# Mutations in a minibinder against an alligator NLRP3-like protein

The target is NACHT, LRR and PYD domains-containing protein 3-like isoform X4 from *Alligator mississippiensis*, possibly a single domain of it. The site considered here combines helical surface with neighbouring loops.

Target sequence: MSMDRRCADLESSLKHLGKAELKEFKVKLNKYKPQGGFQPVLWSELESADTLDIVRVLRGHFVEPYALQVAADIMALINKKDLESTLRQAHDLISIEAVQLR

Starting binder, 78 residues: SELLPLMMILVQAKKMSDEEDRELYRRAFKRQARYAERERREILANAEAYGEEEVREAARMLAELEEMMREMEEEENQ

Co-folded model of the target and the binder:
Amino acid sequence: MSMDRRCADLESSLKHLGKAELKEFKVKLNKYKPQGGFQPVLWSELESADTLDIVRVLRGHFVEPYALQVAADIMALINKKDLESTLRQAHDLISIEAVQLR
Amino acid sequence: SELLPLMMILVQAKKMSDEEDRELYRRAFKRQARYAERERREILANAEAYGEEEVREAARMLAELEEMMREMEEEENQ
Repeated sequence: MSMDRRCADLESSLKHLGKAELKEFKVKLNKYKPQGGFQPVLWSELESADTLDIVRVLRGHFVEPYALQVAADIMALINKKDLESTLRQAHDLISIEAVQLR
Repeated sequence: SELLPLMMILVQAKKMSDEEDRELYRRAFKRQARYAERERREILANAEAYGEEEVREAARMLAELEEMMREMEEEENQ
């Protein structure tokens, strides 16, 4: 299972956002307080970002699987429950794989 | 479990085909592992401030964490 498949989940979910919703996503991401060991995302990284830029930002700051959780949390905050569910399912699949491989 | 996120990072690191991505995952794992280790060692160092079960759980989690850190080191050498 490659990282490319997980990037496709992030990208496809973000592509479902309209222009206004993407702006809301950026605002929430800029204000997101990550768990210990991860750094917040600066507005300068998001202001002119397109969908692929945001995927790269999420991967660089949080790596998958945590990037999926962060994205899901933000989809919930902007009231996109279907996208939240998709991202949480992708995260949960990684969780199941991790348990099975141990 | 607090250690599940670390298990997930370790599993994903093994799947990365790009060395740059593997390095990102190794750094993330090491940061999170040090954070988890520090919190557990604080509990053990101040055991009187915590319940007996909390102290035992901290010790179990440190042992498990040390095993995962060895696994990550083995992946770095391959």

All structures and binding changes are computed predictions, unconfirmed by measurement. Each mutant is compared with its parent, the best design so far. The first parent has no reliable placement on the target.

## Glutamine 12 to arginine, tyrosine 25 to phenylalanine

The predicted effect of this pair is a probable impairment. It adds a charge to binder helix 1 and removes a hydroxyl from helix 2, but neither design docks reliably, so contacts cannot explain the result. The parent stays.

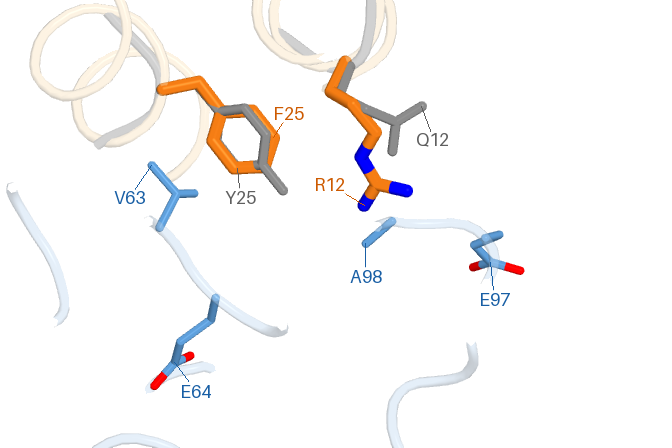
Glutamine 12 to arginine and tyrosine 25 to phenylalanine, with the parent overlaid on the mutant's pose, old side chains gray, new ones orange, and target Val63, Glu64, Glu97 and Ala98 blue. Throughout, dashed lines are the polar contacts of just the one model drawn; the text follows the consensus of the predictions, so the two can differ.

## Methionine 8 to leucine, leucine 24 to valine, tyrosine 25 to aspartate

Given these mutations, predicted binding drops. Two nonpolar side chains shorten and an aromatic ring gives way to an acid, again without a dependable interface to interpret. None is kept.

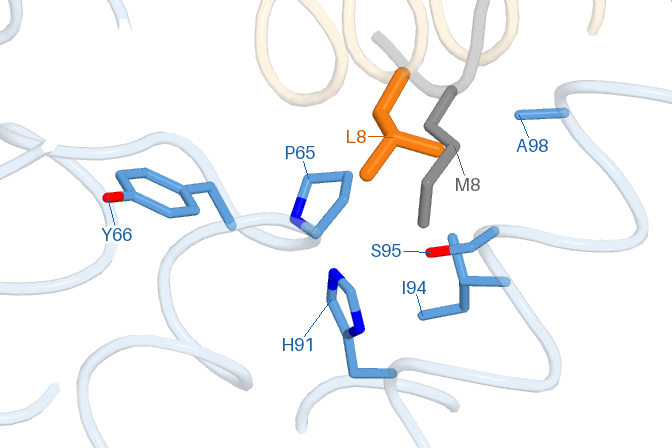
Methionine 8 to leucine, with target Pro65, Tyr66, His91 and Ile94.

## Proline 5 to leucine, methionine 61 to glutamate

This pair merits attention because it greatly improves predicted binding. The binder now takes a defined position, with Leu5 in helix 1 against target Phe38, Pro65 and Tyr66. Glu61, in binder helix 3, makes no consistent contact. Leucine plausibly suits this ring-lined patch and supports a helix better than proline, although the two mutations are not tested apart. This mutant becomes the parent.

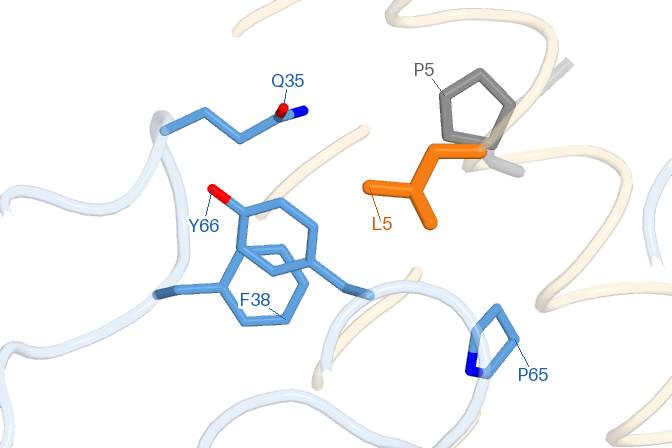
Proline 5 to leucine, with target Gln35, Phe38, Pro65 and Tyr66.

## Leucine 10 to tyrosine, valine 11 to methionine, glutamate 71 to tyrosine

These mutations sharply weaken modelled binding and are discarded. Target Arg102 loses a salt bridge from binder Glu71, packing from Val11 and a glancing contact from Leu10. Met11 still meets target Ala98 and Leu101, but neither tyrosine finds a lasting partner. Leaving the arginine without its countercharge may contribute.

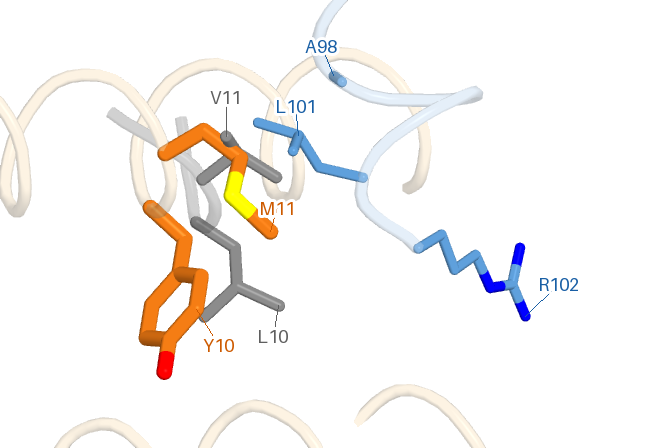
Valine 11 to methionine and leucine 10 to tyrosine, with target Ala98, Leu101 and Arg102.

## Methionine 7 to phenylalanine, glutamine 12 to tryptophan

According to the prediction, this pair makes the binder worse at holding the target. In helix 1, Trp12 adds target Met3, Cys7 and Glu64 to glutamine's partners, Pro65 and Ile94, while Phe7 loses target Val99. Other contacts disappear, including binder Lys15's salt bridge to target Glu97, suggesting that the rings disturb the surrounding fit. The parent stays.

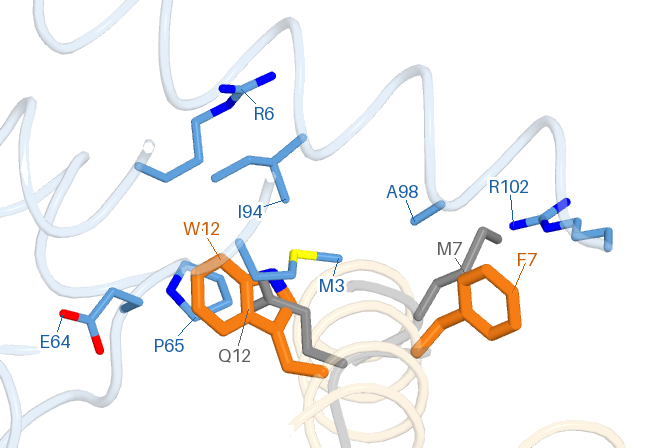
Glutamine 12 to tryptophan and methionine 7 to phenylalanine, with target Met3, Glu64, Pro65 and Ala98.

## Lysine 15 to arginine, leucine 24 to phenylalanine

The computed result is probably a wash. Binder Arg15 preserves the salt bridge to target Glu97 and reaches Leu101, while Phe24 covers target Gly60 and Val63 as leucine does. Packing lost at binder Met7, Val11 and Tyr25 may offset any gain. Neither mutation is kept.

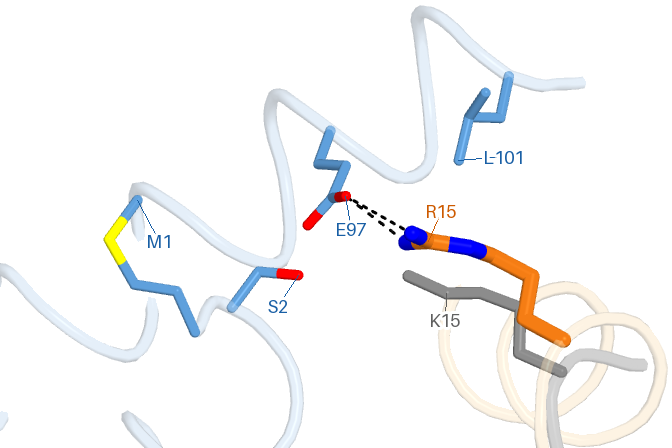
Lysine 15 to arginine, with target Glu97 and Leu101.

## Alanine 13 to leucine, tyrosine 35 to histidine, glutamate 39 to lysine

With these mutations, predicted binding rises, and all three carry forward. Positions 13 and 39 have no stable target contact before or after, and His35 keeps target Gly36 but loses Gly37. The benefit may be indirect: binder Gln12 gains a hydrogen bond to target Glu64, binder Gln32 gains one to the Gly37 backbone, and binder Tyr25 reaches target Met3.

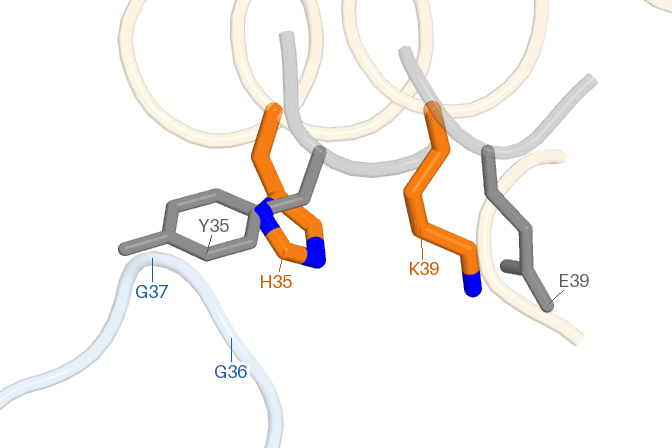
Tyrosine 35 to histidine and glutamate 39 to lysine, with target Gly36 and Gly37.

## Arginine 31 to alanine, histidine 35 to tyrosine

This pair is of interest because it improves computed binding. In helix 2, Ala31 and the restored Tyr35 lie against target Gly37 and Gly36 respectively, like their predecessors. Binder Gln32 loses target Gly37 and binder Gln12 loses target Ile94, so the contacts do not explain the gain. This mutant, still carrying Leu13 and Lys39, becomes the parent.

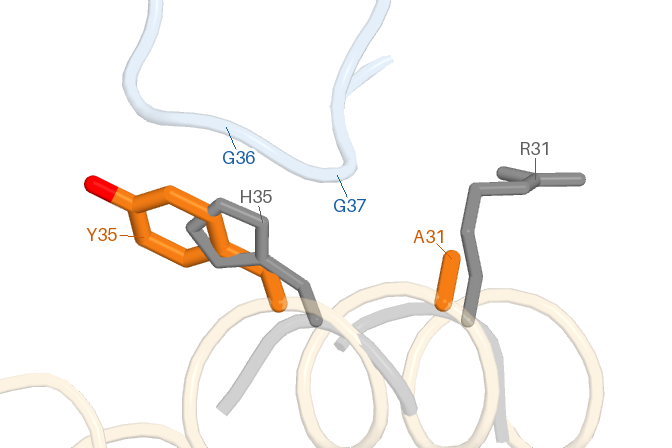
Histidine 35 to tyrosine and arginine 31 to alanine, with target Gly36 and Gly37.

## Methionine 8 to arginine, methionine 16 to tyrosine

These mutations greatly weaken predicted binding, and the binder no longer docks reliably. In the parent, which is retained, Met8 nestles among target Pro65, His91, Ile94, Ser95 and Ala98, and loop residue Met16 meets target Met3. Burying a charge in the largely nonpolar surroundings of position 8 is a likely cost.

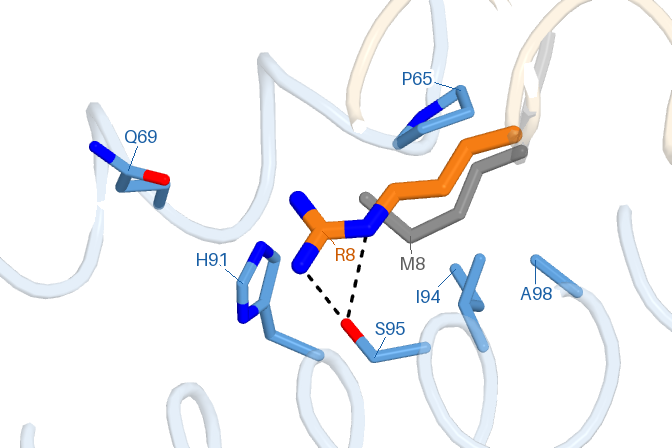
Methionine 8 to arginine, with target Pro65, His91, Ile94 and Ala98.

## Glutamine 12 to methionine, glutamate 67 to aspartate

By prediction, this mutant holds the target about as well as the parent. Met12 extends beyond target Pro65 to Met3, Glu64 and Ile94, while shortening binder residue 67 removes a marginal contact with target Arg102. The broader packing brings no evident net benefit, and the parent stays.

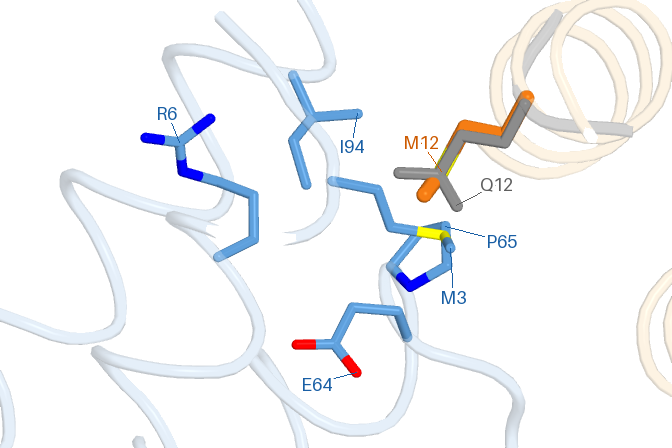
Glutamine 12 to methionine, with target Met3, Glu64, Pro65 and Ile94.

## Glutamine 32 to phenylalanine, methionine 68 to threonine

The expected effect is a severe impairment, with no dependable placement. The parent's Gln32 hydrogen-bonds to target Gln35 and the Gly36 backbone and rests against Phe38, whereas its Met68 only grazes target Arg102. Phenylalanine cannot supply those hydrogen bonds, which may explain the loss. Both mutations are dropped.

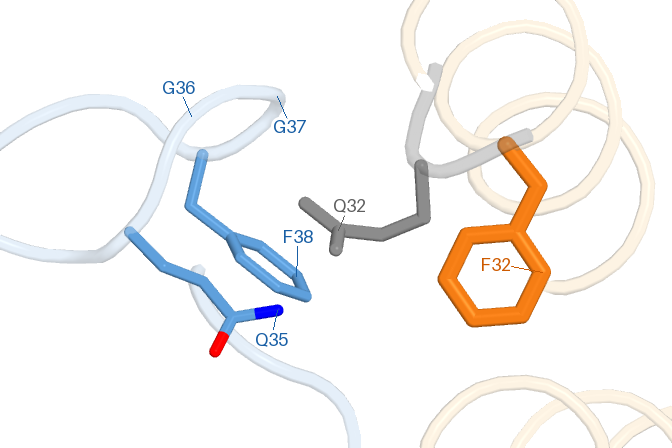
Glutamine 32 to phenylalanine, overlaid on the parent's pose, with target Gln35 through Phe38.

## Leucine 24 to tryptophan, methionine 68 to alanine

Given this pair, modelled binding falls. Trp24 keeps target Gly60 and Val63, adding His61 and a hydrogen bond to the Arg59 backbone; Ala68 gives up a faint contact with target Arg102. Binder Asp21 loses its salt bridge to Arg59, and binder Leu5 and Ala28 lose packing, perhaps because the bulky indole shifts the fit. The parent stays.

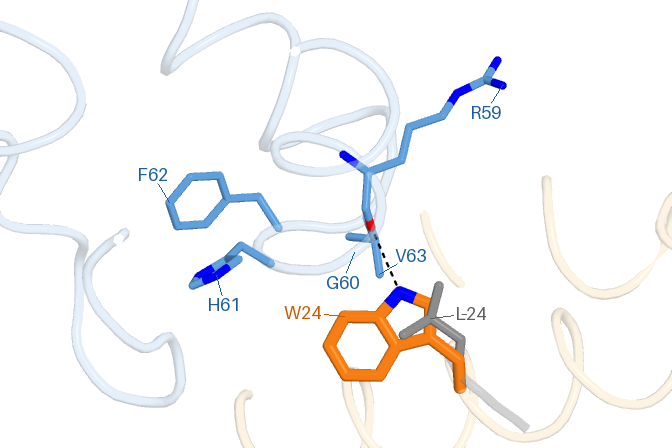
Leucine 24 to tryptophan, with target Arg59 through Val63.

## Leucine 5 to tryptophan, aspartate 21 to valine, alanine 31 to asparagine

This set is notable because it severely impairs predicted binding, leaving the binder's position uncertain. Tryptophan may be too large for Leu5's place against target Phe38, Pro65 and Tyr66. Valine cannot form the salt bridge to target Arg59, and asparagine adds bulk where alanine meets target Gly37. None is kept.

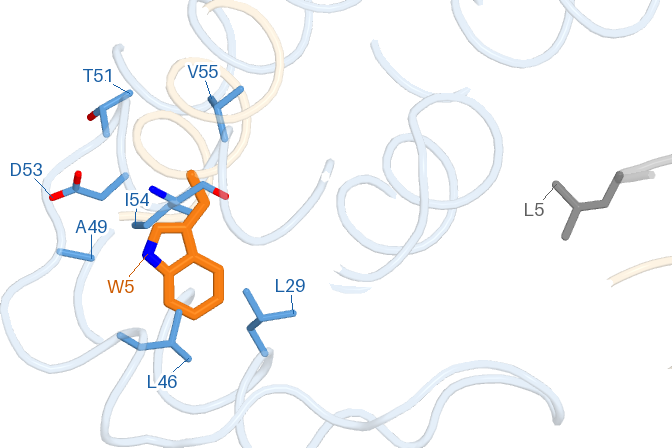
Leucine 5 to tryptophan, overlaid on the parent's pose, with target Leu29, Leu46, Ile54 and Val55.

## Leucine 24 to valine, glutamine 32 to valine

These mutations weaken computed binding greatly, and no reliable complex remains. Valine offers less reach than Leu24 toward target Gly60 and Val63, and cannot reproduce Gln32's hydrogen bonds to the target loop. Two β-branched residues may also destabilize binder helix 2. The parent stays.

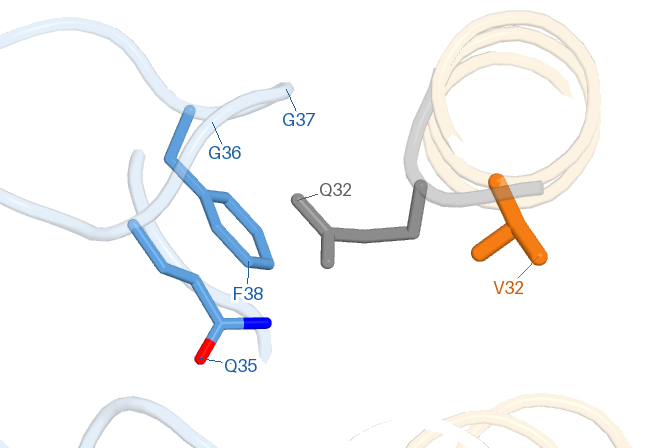
Glutamine 32 to valine, overlaid on the parent's pose, with target Gln35 through Phe38.

## Leucine 4 to arginine, tyrosine 25 to phenylalanine, alanine 28 to valine

The prediction makes this mutant far worse at holding the target. Arg4 trades packing for a hydrogen bond at target Ser95 and reaches Val99, and Val28 adds target Phe38 to Val63. Phe25, however, loses target Met3 and the hydrogen bond to the Glu64 backbone, and binder Asp21 parts from target Arg59. These losses may outweigh the gains, and the mutant is discarded.

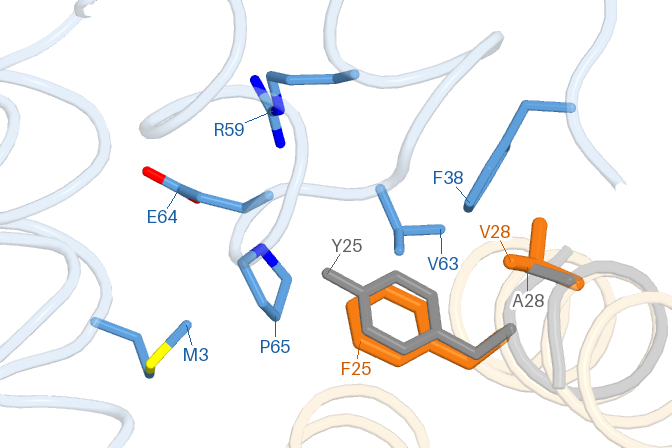
Tyrosine 25 to phenylalanine and alanine 28 to valine, with target Met3, Phe38, Val63 and Glu64.

## Methionine 8 to tryptophan, valine 11 to isoleucine, tyrosine 25 to tryptophan

The predicted effect is a large impairment, without a trustworthy pose. All three enlarge interface residues: Met8 by target Ile94, Val11 by target Ala98 and Leu101, and Tyr25 by target Val63 and Pro65. Crowding is a plausible cause. The parent stays.

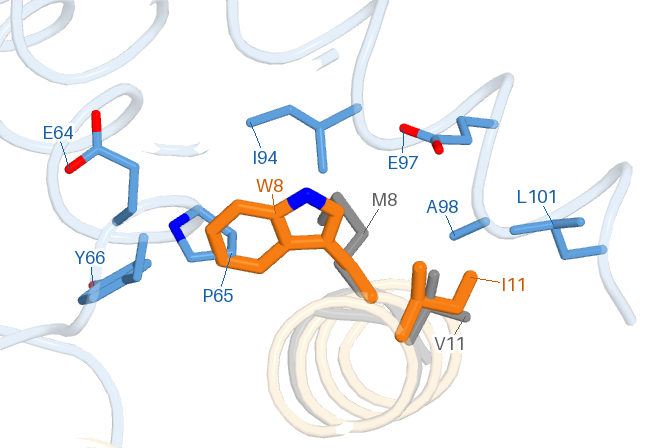
Methionine 8 to tryptophan and valine 11 to isoleucine, overlaid on the parent's pose, with target Pro65, Ile94, Ala98 and Leu101.

## Leucine 5 to isoleucine, tyrosine 25 to valine

With this pair, predicted binding drops steeply. Ile5 keeps target Tyr66 but loses Phe38 and Pro65, and Val25 retains only a trace of tyrosine's contacts, at target Val63. Binder Asp21 and Leu24 also lose their partners, suggesting that nonpolar character cannot substitute for shape and reach. Neither mutation is kept.

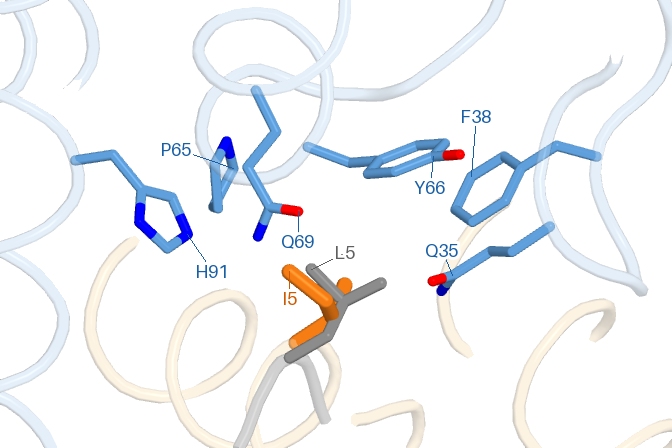
Leucine 5 to isoleucine, with target Phe38, Pro65 and Tyr66.

## The resulting design and the target's preferences

The best design is the mutant that introduces Ala31 and restores Tyr35, and it is predicted to bind far better than the start. It carries proline 5 to leucine, alanine 13 to leucine, arginine 31 to alanine, glutamate 39 to lysine and methionine 61 to glutamate.

Final sequence: SELLLLMMILVQLKKMSDEEDRELYRRAFKAQARYAERKRREILANAEAYGEEEVREAARELAELEEMMREMEEEENQ

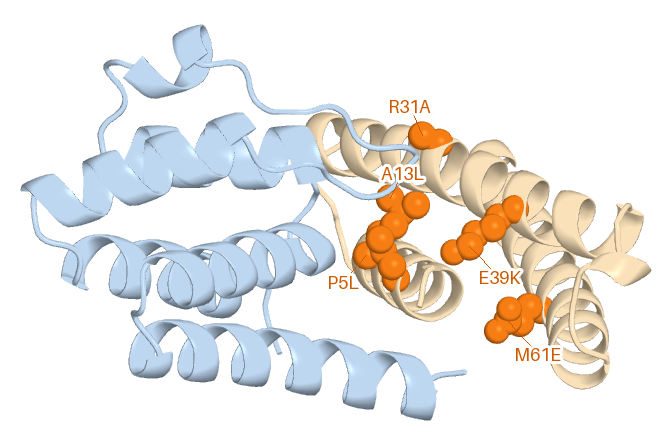
The final complex, with the target pale blue, the binder pale orange and side chains that differ from the start as orange spheres.

Because every mutant combines mutations, preferences at single positions are inferences. On binder helix 1, the predictions favor moderately sized nonpolar side chains: Leu5 against target Phe38, Pro65 and Tyr66, Met8 between target Pro65 and the helix bearing Ile94, and Val11 against target Ala98 and Leu101. On helix 2, they favor Leu24 over target Gly60 and Val63, with Tyr25 and Gln32 both packing and hydrogen-bonding to the target backbone. Binder Lys15, Asp21 and Glu71 supply countercharges for target Glu97, Arg59 and Arg102, respectively.

Methionine at binder position 12, arginine at 15 and phenylalanine at 24 appear tolerated. The predictions disfavor charge at 8, tryptophan within the interface, β-branched replacements at 5, 24, 25 or 32, and extra packing gained at the expense of salt bridges or the hydrogen bonds of Tyr25 and Gln32.